Minibinder variants against a bacterial 3-ketoacyl-ACP reductase

The target is bacterial 3-ketoacyl-ACP reductase, an enzyme of fatty acid synthesis, possibly represented here by one domain. Its site consists of a β-strand and the neighboring helices and loops. A 69-residue minibinder pairs its first strand with that strand and lays its helix alongside.

Target sequence: MNINLKGPYFLSQALANWMIEQKKQGAAGPYRIVNTGSMSADTSSPARGEYCVSKAGVGMMTMLYADRLAEHGIGVFEIRPGIIKTDMTKVVTAKYDKLIADGLTPIKRWGMPEDIGLAVGAIAEGRLDFCTGQVLNVDGGFHLRRL

Starting binder: HRFVVVITFPPPPGELPASLRGEDADDAGDPDVVVTEDPDGVHVTLRADTARELARRATRAMERYARAR

Co-folded model of the target and the binder:
Amino acid sequence: MNINLKGPYFLSQALANWMIEQKKQGAAGPYRIVNTGSMSADTSSPARGEYCVSKAGVGMMTMLYADRLAEHGIGVFEIRPGIIKTDMTKVVTAKYDKLIADGLTPIKRWGMPEDIGLAVGAIAEGRLDFCTGQVLNVDGGFHLRRL
Amino acid sequence: HRFVVVITFPPPPGELPASLRGEDADDAGDPDVVVTEDPDGVHVTLRADTARELARRATRAMERYARAR
């Protein structure tokens, strides 16, 4: 037994209250919350099952935040990055080059930092405001390999 | 034009992340990247004038705070 759930549970109250207070004080900035799953050093490791359970808890908090903050005009989203080419994945580049070429990801390339940024940019610009509460897999379809 | 996004990371298991600010000093003092910490997590507030710069800052935040565990 295992998972410390305190962080996701308490996050919504403090952050939401801070944003509501900013808007009450006349801050006009568009505010959006983007939750992320942990990309931790585990990109080279293991068990999708454990990762999926952790992500499900974050997804529920995303939906609760989105519901609560809609009346305040604050969109809430989750981004789930896939296999992204970074300095952290450098030691496994050849391995993933082959796996991707063999169909690990439906879009047969590494994700790049720019792929994530475009999704965050669309959220930040308000282009997805009617999609509040949604989860964006920025992963070239990697999440579809569950079956 | 300015954009404001808060990206929230869960805390490391079992401990407050008091040392996260000392792990990498490259972003220390950047007024467009503000890191706040509380018992519930690490909250990275990003400001940017372009989607490209926002992308760069978001990716860097993921690299830094996702590996805090």

All structures and outcomes here are computed predictions, not laboratory measurements. Each candidate makes a replacement in the binder, working from the best design so far, and is compared with that design.

1. T59K replaces a helix threonine that rests against target P113. Compared with the starting design, it produces about the same predicted binding. The lysine cannot be placed reliably, so contacts offer no explanation, and T59 stays.

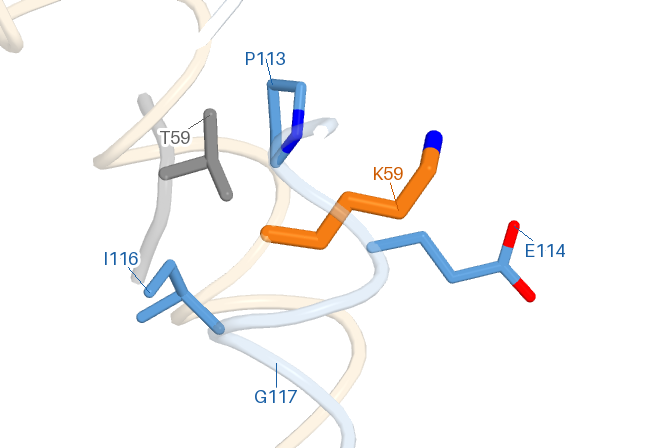
T59K near target P113, E114, I116 and G117, with the old side chain gray, the new one orange and target residues blue. Throughout, dashed lines are the polar contacts of just the one model drawn; the discussion ignores those that don't recur across predictions.

2. V4R changes a first-strand valine that lies against target Y31. Were the binder to take it on, the expected result would be a loss of binding. The arginine's position is uncertain, but a long, charged side chain plausibly suits the aromatic ring less well than compact, strand-favoring valine.

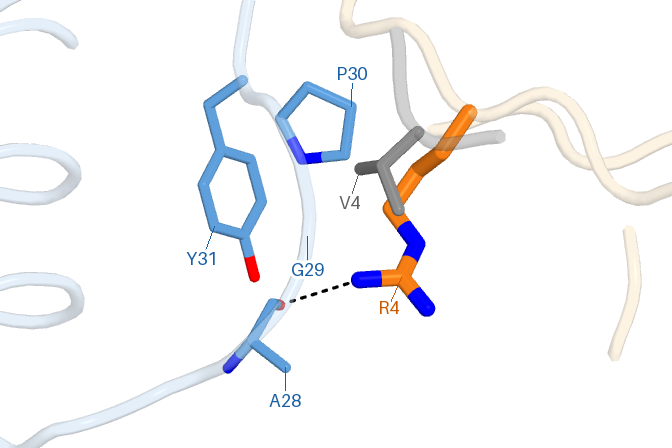
V4R beside target A28, G29, P30 and Y31.

3. L54D puts aspartate in place of a helix leucine that contacts target A124. The candidate is likely a poorer binder than the best design so far. No dependable structure emerges, though burying a carboxylate against a nonpolar surface would probably be costly.

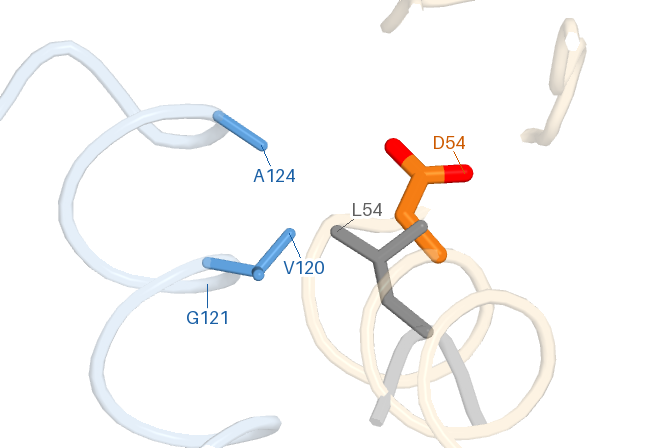
L54D with target V120, G121 and A124.

4. R2Y alters a first-strand arginine that only grazes target G29. With it, the binder likely ranks alongside the best design so far. Tyrosine brushes target G29 and P30, while binder V5 and V6 lose contact with target A124 and M19, respectively. The position seems peripheral, and R2 stays.

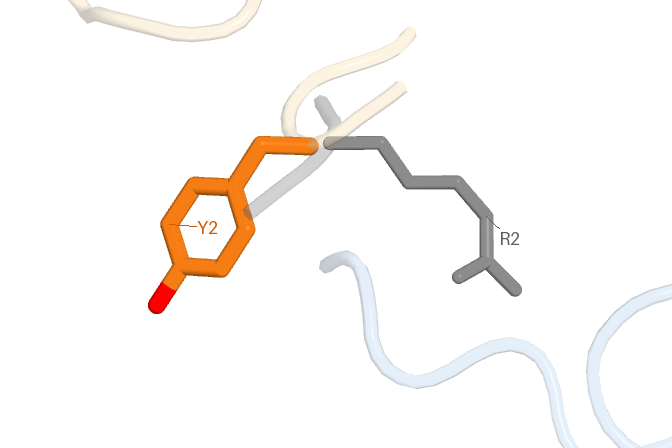
R2Y with the old binder laid onto the new pose and no target residue near enough to draw.

5. P11T replaces a loop proline that has no lasting contact with the target. The predicted effect on binding is neutral. Threonine finds no stable contact either, which suggests that removing the proline ring alone matters little, and it is not adopted.

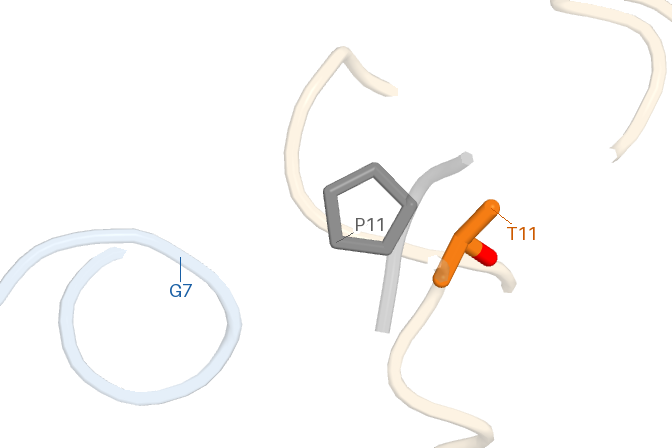
P11T with target G7.

6. A55H enlarges a helix alanine that lightly touches target G117 and L118. Against the best design so far, it produces looser predicted binding. The histidine has no trustworthy placement, but its ring may be too bulky where the two helices approach each other.

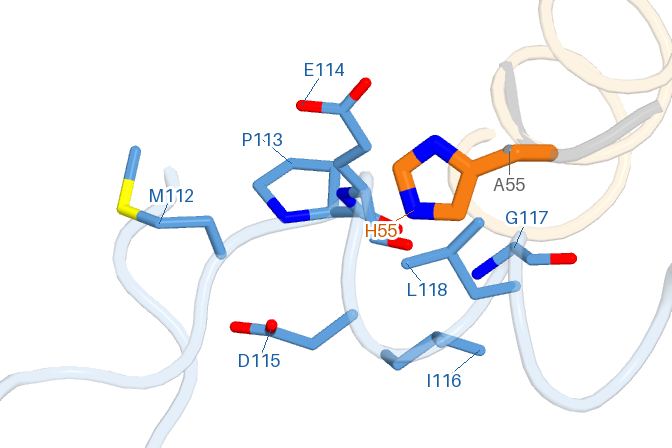
A55H laid onto the earlier design's pose, with target M112 through L118.

7. A55M gives the same alanine position, next to target G117 and L118, a flexible nonpolar side chain. Were the binder to adopt it, binding would be expected to weaken. The geometry is again unresolved. Since histidine and methionine both do worse despite their different chemistry, lack of room is the likely cause.

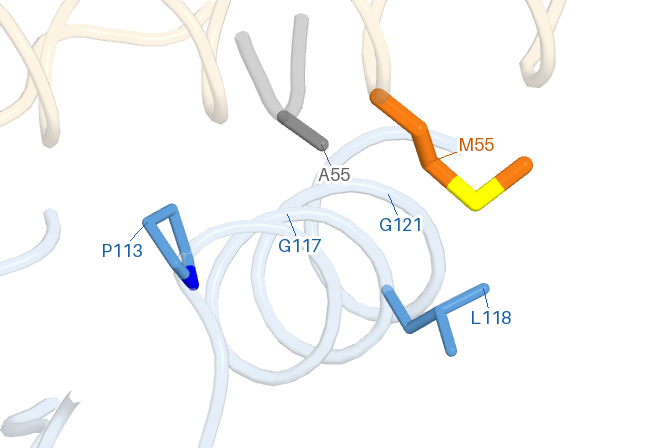
A55M with target P113, G117, L118 and G121.

8. F9E replaces a first-strand phenylalanine in marginal contact with target T36. This is likely a poorer binder than the best design so far. Glutamate cannot be located with confidence, and either the lost ring or the added charge could be responsible.

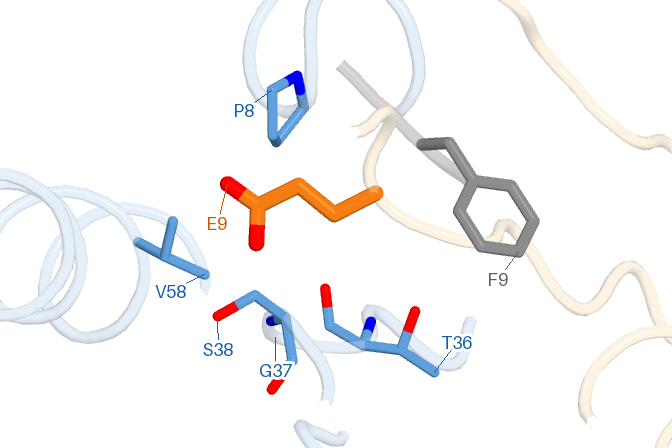
F9E among target P8, T36, G37, S38 and V58.

9. P11W returns to the loop proline, which makes no consistent target contact. With tryptophan there, the binder likely ranks above the best design so far, and the replacement is carried forward. W11 also lacks a stable partner, so contacts do not explain the gain. Given the neutral P11T, it probably reflects something about tryptophan beyond the removal of proline.

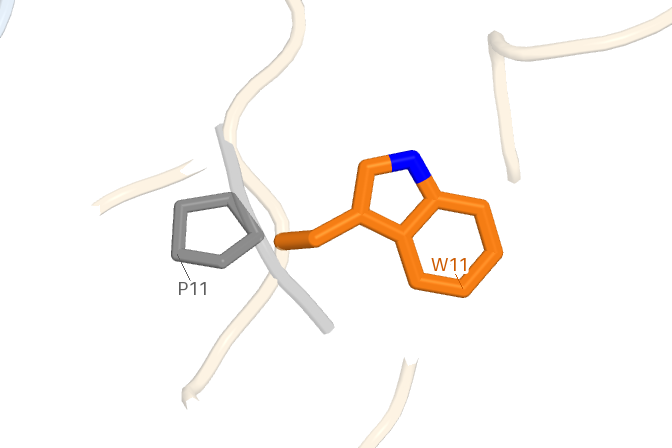
P11W with the old binder laid onto the new pose and no target residue within drawing range.

10. T8S removes a methyl group from a first-strand threonine that pairs with the backbone of target V34 and T36 and hydrogen-bonds to target N35. The modelled effect is negligible, and T8 stays. Serine keeps the backbone pairing, which may suffice here, although the N35 bond is lost and binder H43 parts from target L15.

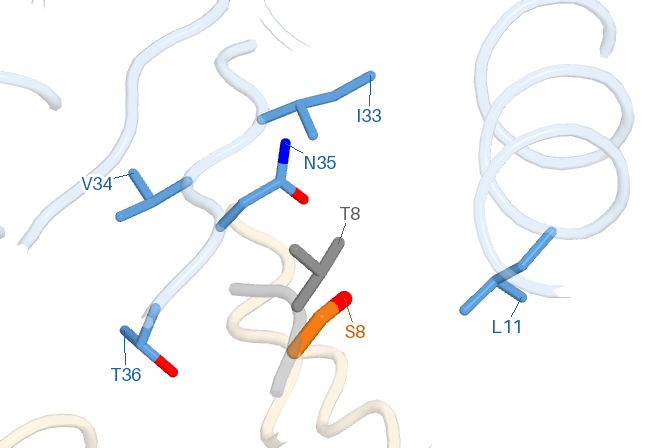
T8S with target L11 and I33 through T36.

11. L54M exchanges the helix leucine against target A124 for methionine. Compared with the best design so far, it produces far tighter predicted binding and is kept. M54 reaches target V120 and G121 as well as A124, and binder P12 gains contact with target Y51. A longer, flexible nonpolar chain seems to cover this patch better, a reading that also fits the poorer result with aspartate.

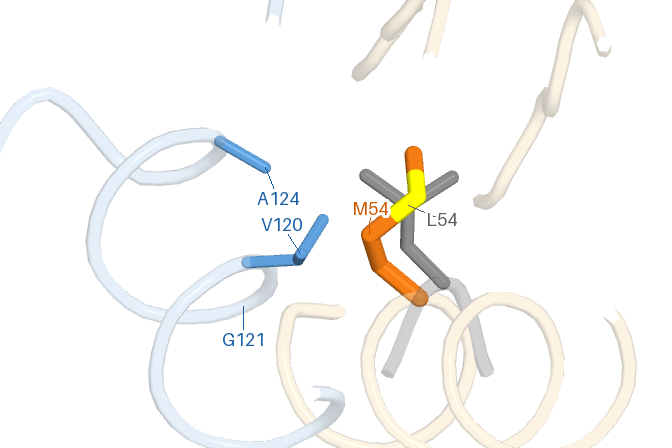
L54M with target V120, G121 and A124.

12. T8S is now applied to the design carrying M54, where threonine still bonds to target V34, N35 and T36. Were this binder to take it on, the predicted result would be a loss of binding. Serine again keeps the backbone pairing and drops the N35 bond. This time binder F3, F9 and M54 also lose contact with target P30, T36 and G121, respectively, so threonine may help hold this design's wider packing in place.

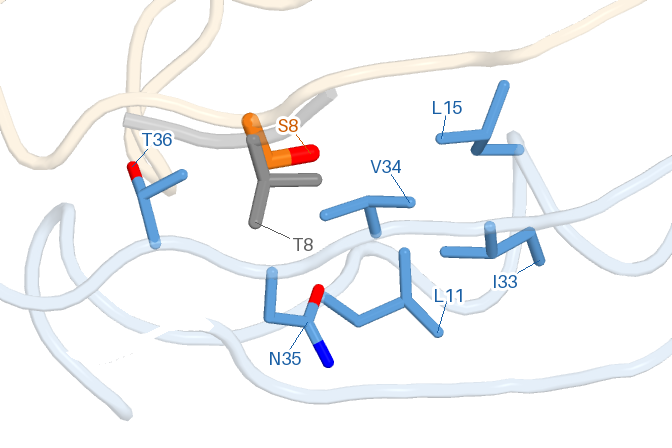
T8S with target L11, L15 and I33 through T36.

13. I7M replaces a first-strand isoleucine that sits against target V120. The candidate is likely a better binder than the best design so far and takes its place. Methionine touches the same residue, so no new partner accounts for the gain. Its unbranched chain may simply fit more comfortably.

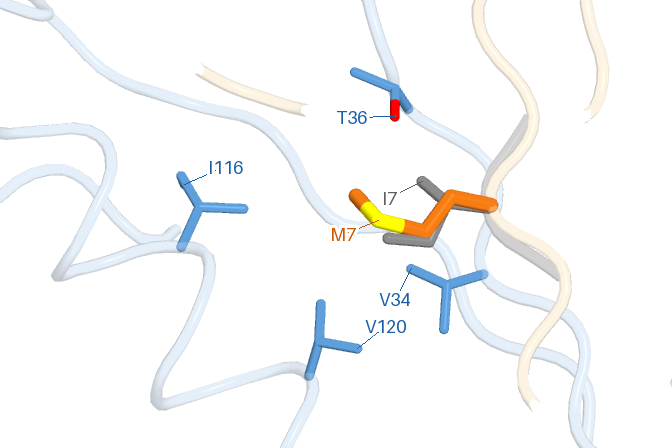
I7M with target V34, T36, I116 and V120.

14. F9S shrinks the phenylalanine that now rests on target T36. With serine, the binder likely ranks far below the best design so far. S9 only skims target L11 and T36. Binder P10 loses target T36 and binder M62 loses target P81 and P113, although binder A66 gains target T86. The ring appears to support packing beyond its own contact.

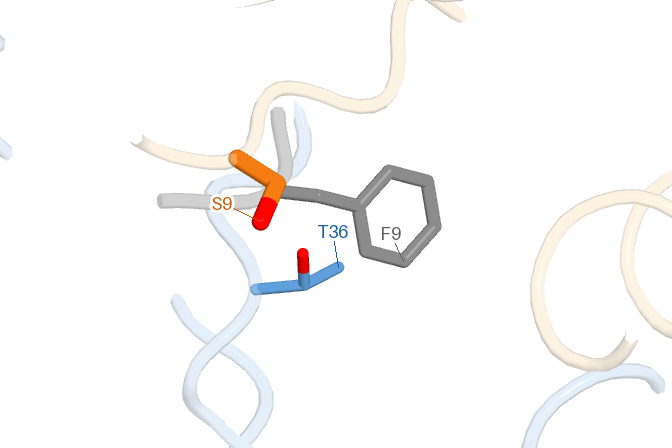
F9S beside target T36.

15. F3Y adds a hydroxyl to the first-strand ring that lies against target P30, A124 and E125. It has essentially no effect on computed binding, and F3 stays. Tyrosine keeps the same partners, suggesting that the ring does the work and the hydroxyl is merely tolerated.

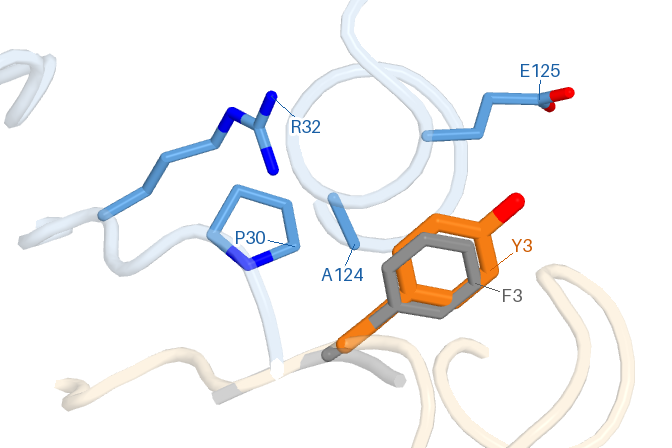
F3Y with target P30, R32, A124 and E125.

16. F9D puts a short acid in place of the phenylalanine on target T36. Relative to the best design so far, it produces far looser predicted binding. Aspartate hardly reaches T36, binder P10 and Y65 lose that residue, and the salt bridge from binder R67 to target D87 breaks. Binder D40 and M62 gain contacts with target G7 and I84, respectively, while binder R69 approaches the like-charged target K55. With glutamate, serine and aspartate all poorer, loss of the large nonpolar ring is the likely common cause.

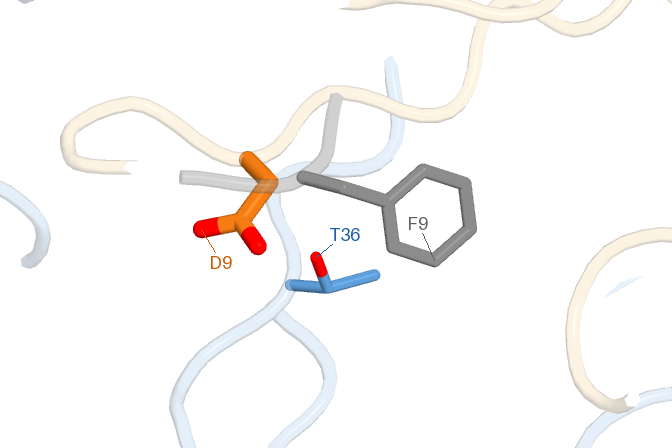
F9D beside target T36.

17. Y65V replaces a helix tyrosine that also leans on target T36. Were the binder to carry it, weaker binding would be expected. Valine makes no persistent target contact, and binder P10 loses T36, though binder A66 gains target T86. The shorter side chain probably cannot span the gap.

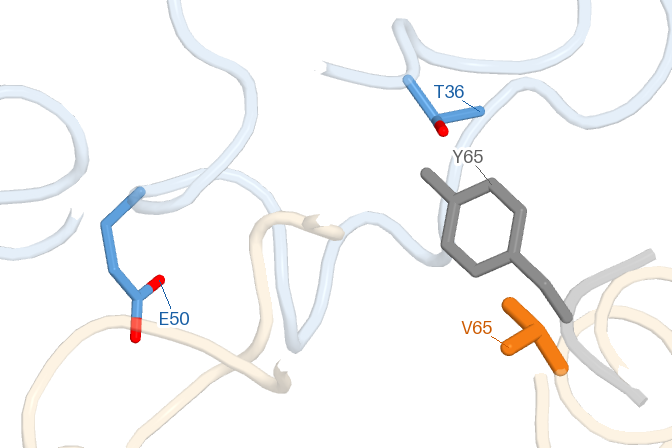
Y65V with target T36 and E50.

18. D38V changes a second-strand aspartate with no regular target contact. The result is likely a better binder than the best design so far, and it is kept. Valine has no stable target contact either, leaving the gain unexplained at the interface. Its preference for strands might steady the binder's own fold.

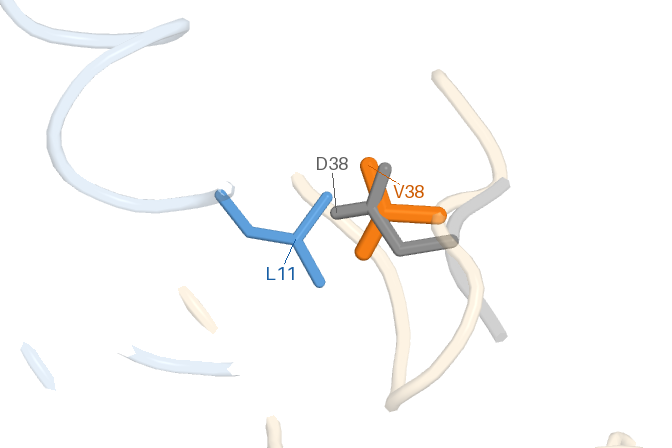
D38V with target L11.

The best design overall combines I7M, P11W, D38V and L54M. It is predicted to bind far better than the starting design, and its interface is modelled with confidence.

Final binder: HRFVVVMTFPWPPGELPASLRGEDADDAGDPDVVVTEVPDGVHVTLRADTAREMARRATRAMERYARAR

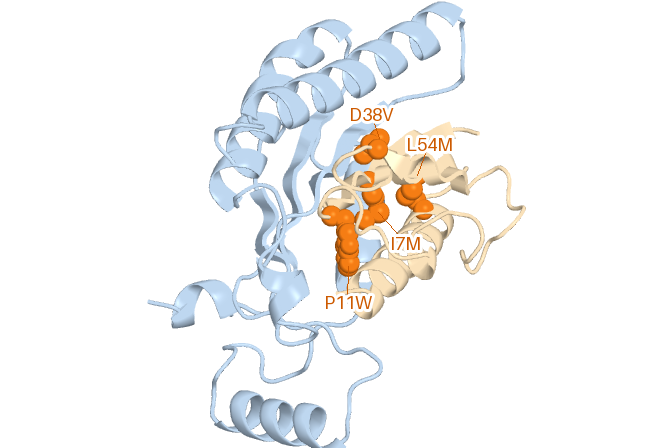
The final complex, with the target pale blue, the binder pale orange and side chains that differ from the start as orange spheres.

The predictions favor a binder whose first strand pairs, through V4, V6 and T8, with the target backbone from P30 to T36. Along the binder strand they favor an aromatic ring at 3, valine over arginine at 4, methionine at 7 against target V120, and threonine at 8 for its bond to target N35. Large aromatic side chains at binder 9 and 65 suit the surface around target T36.

On the binder helix, they favor methionine at 54 across target V120, G121 and A124, and a small residue at 55 facing target G117 and L118. Binder W11 and V38 are also favored, for reasons the contacts do not reveal. The predictions argue against arginine at binder position 4, an acid at 54, bulk at 55, valine at 65 and, above all, small polar or acidic residues at 9.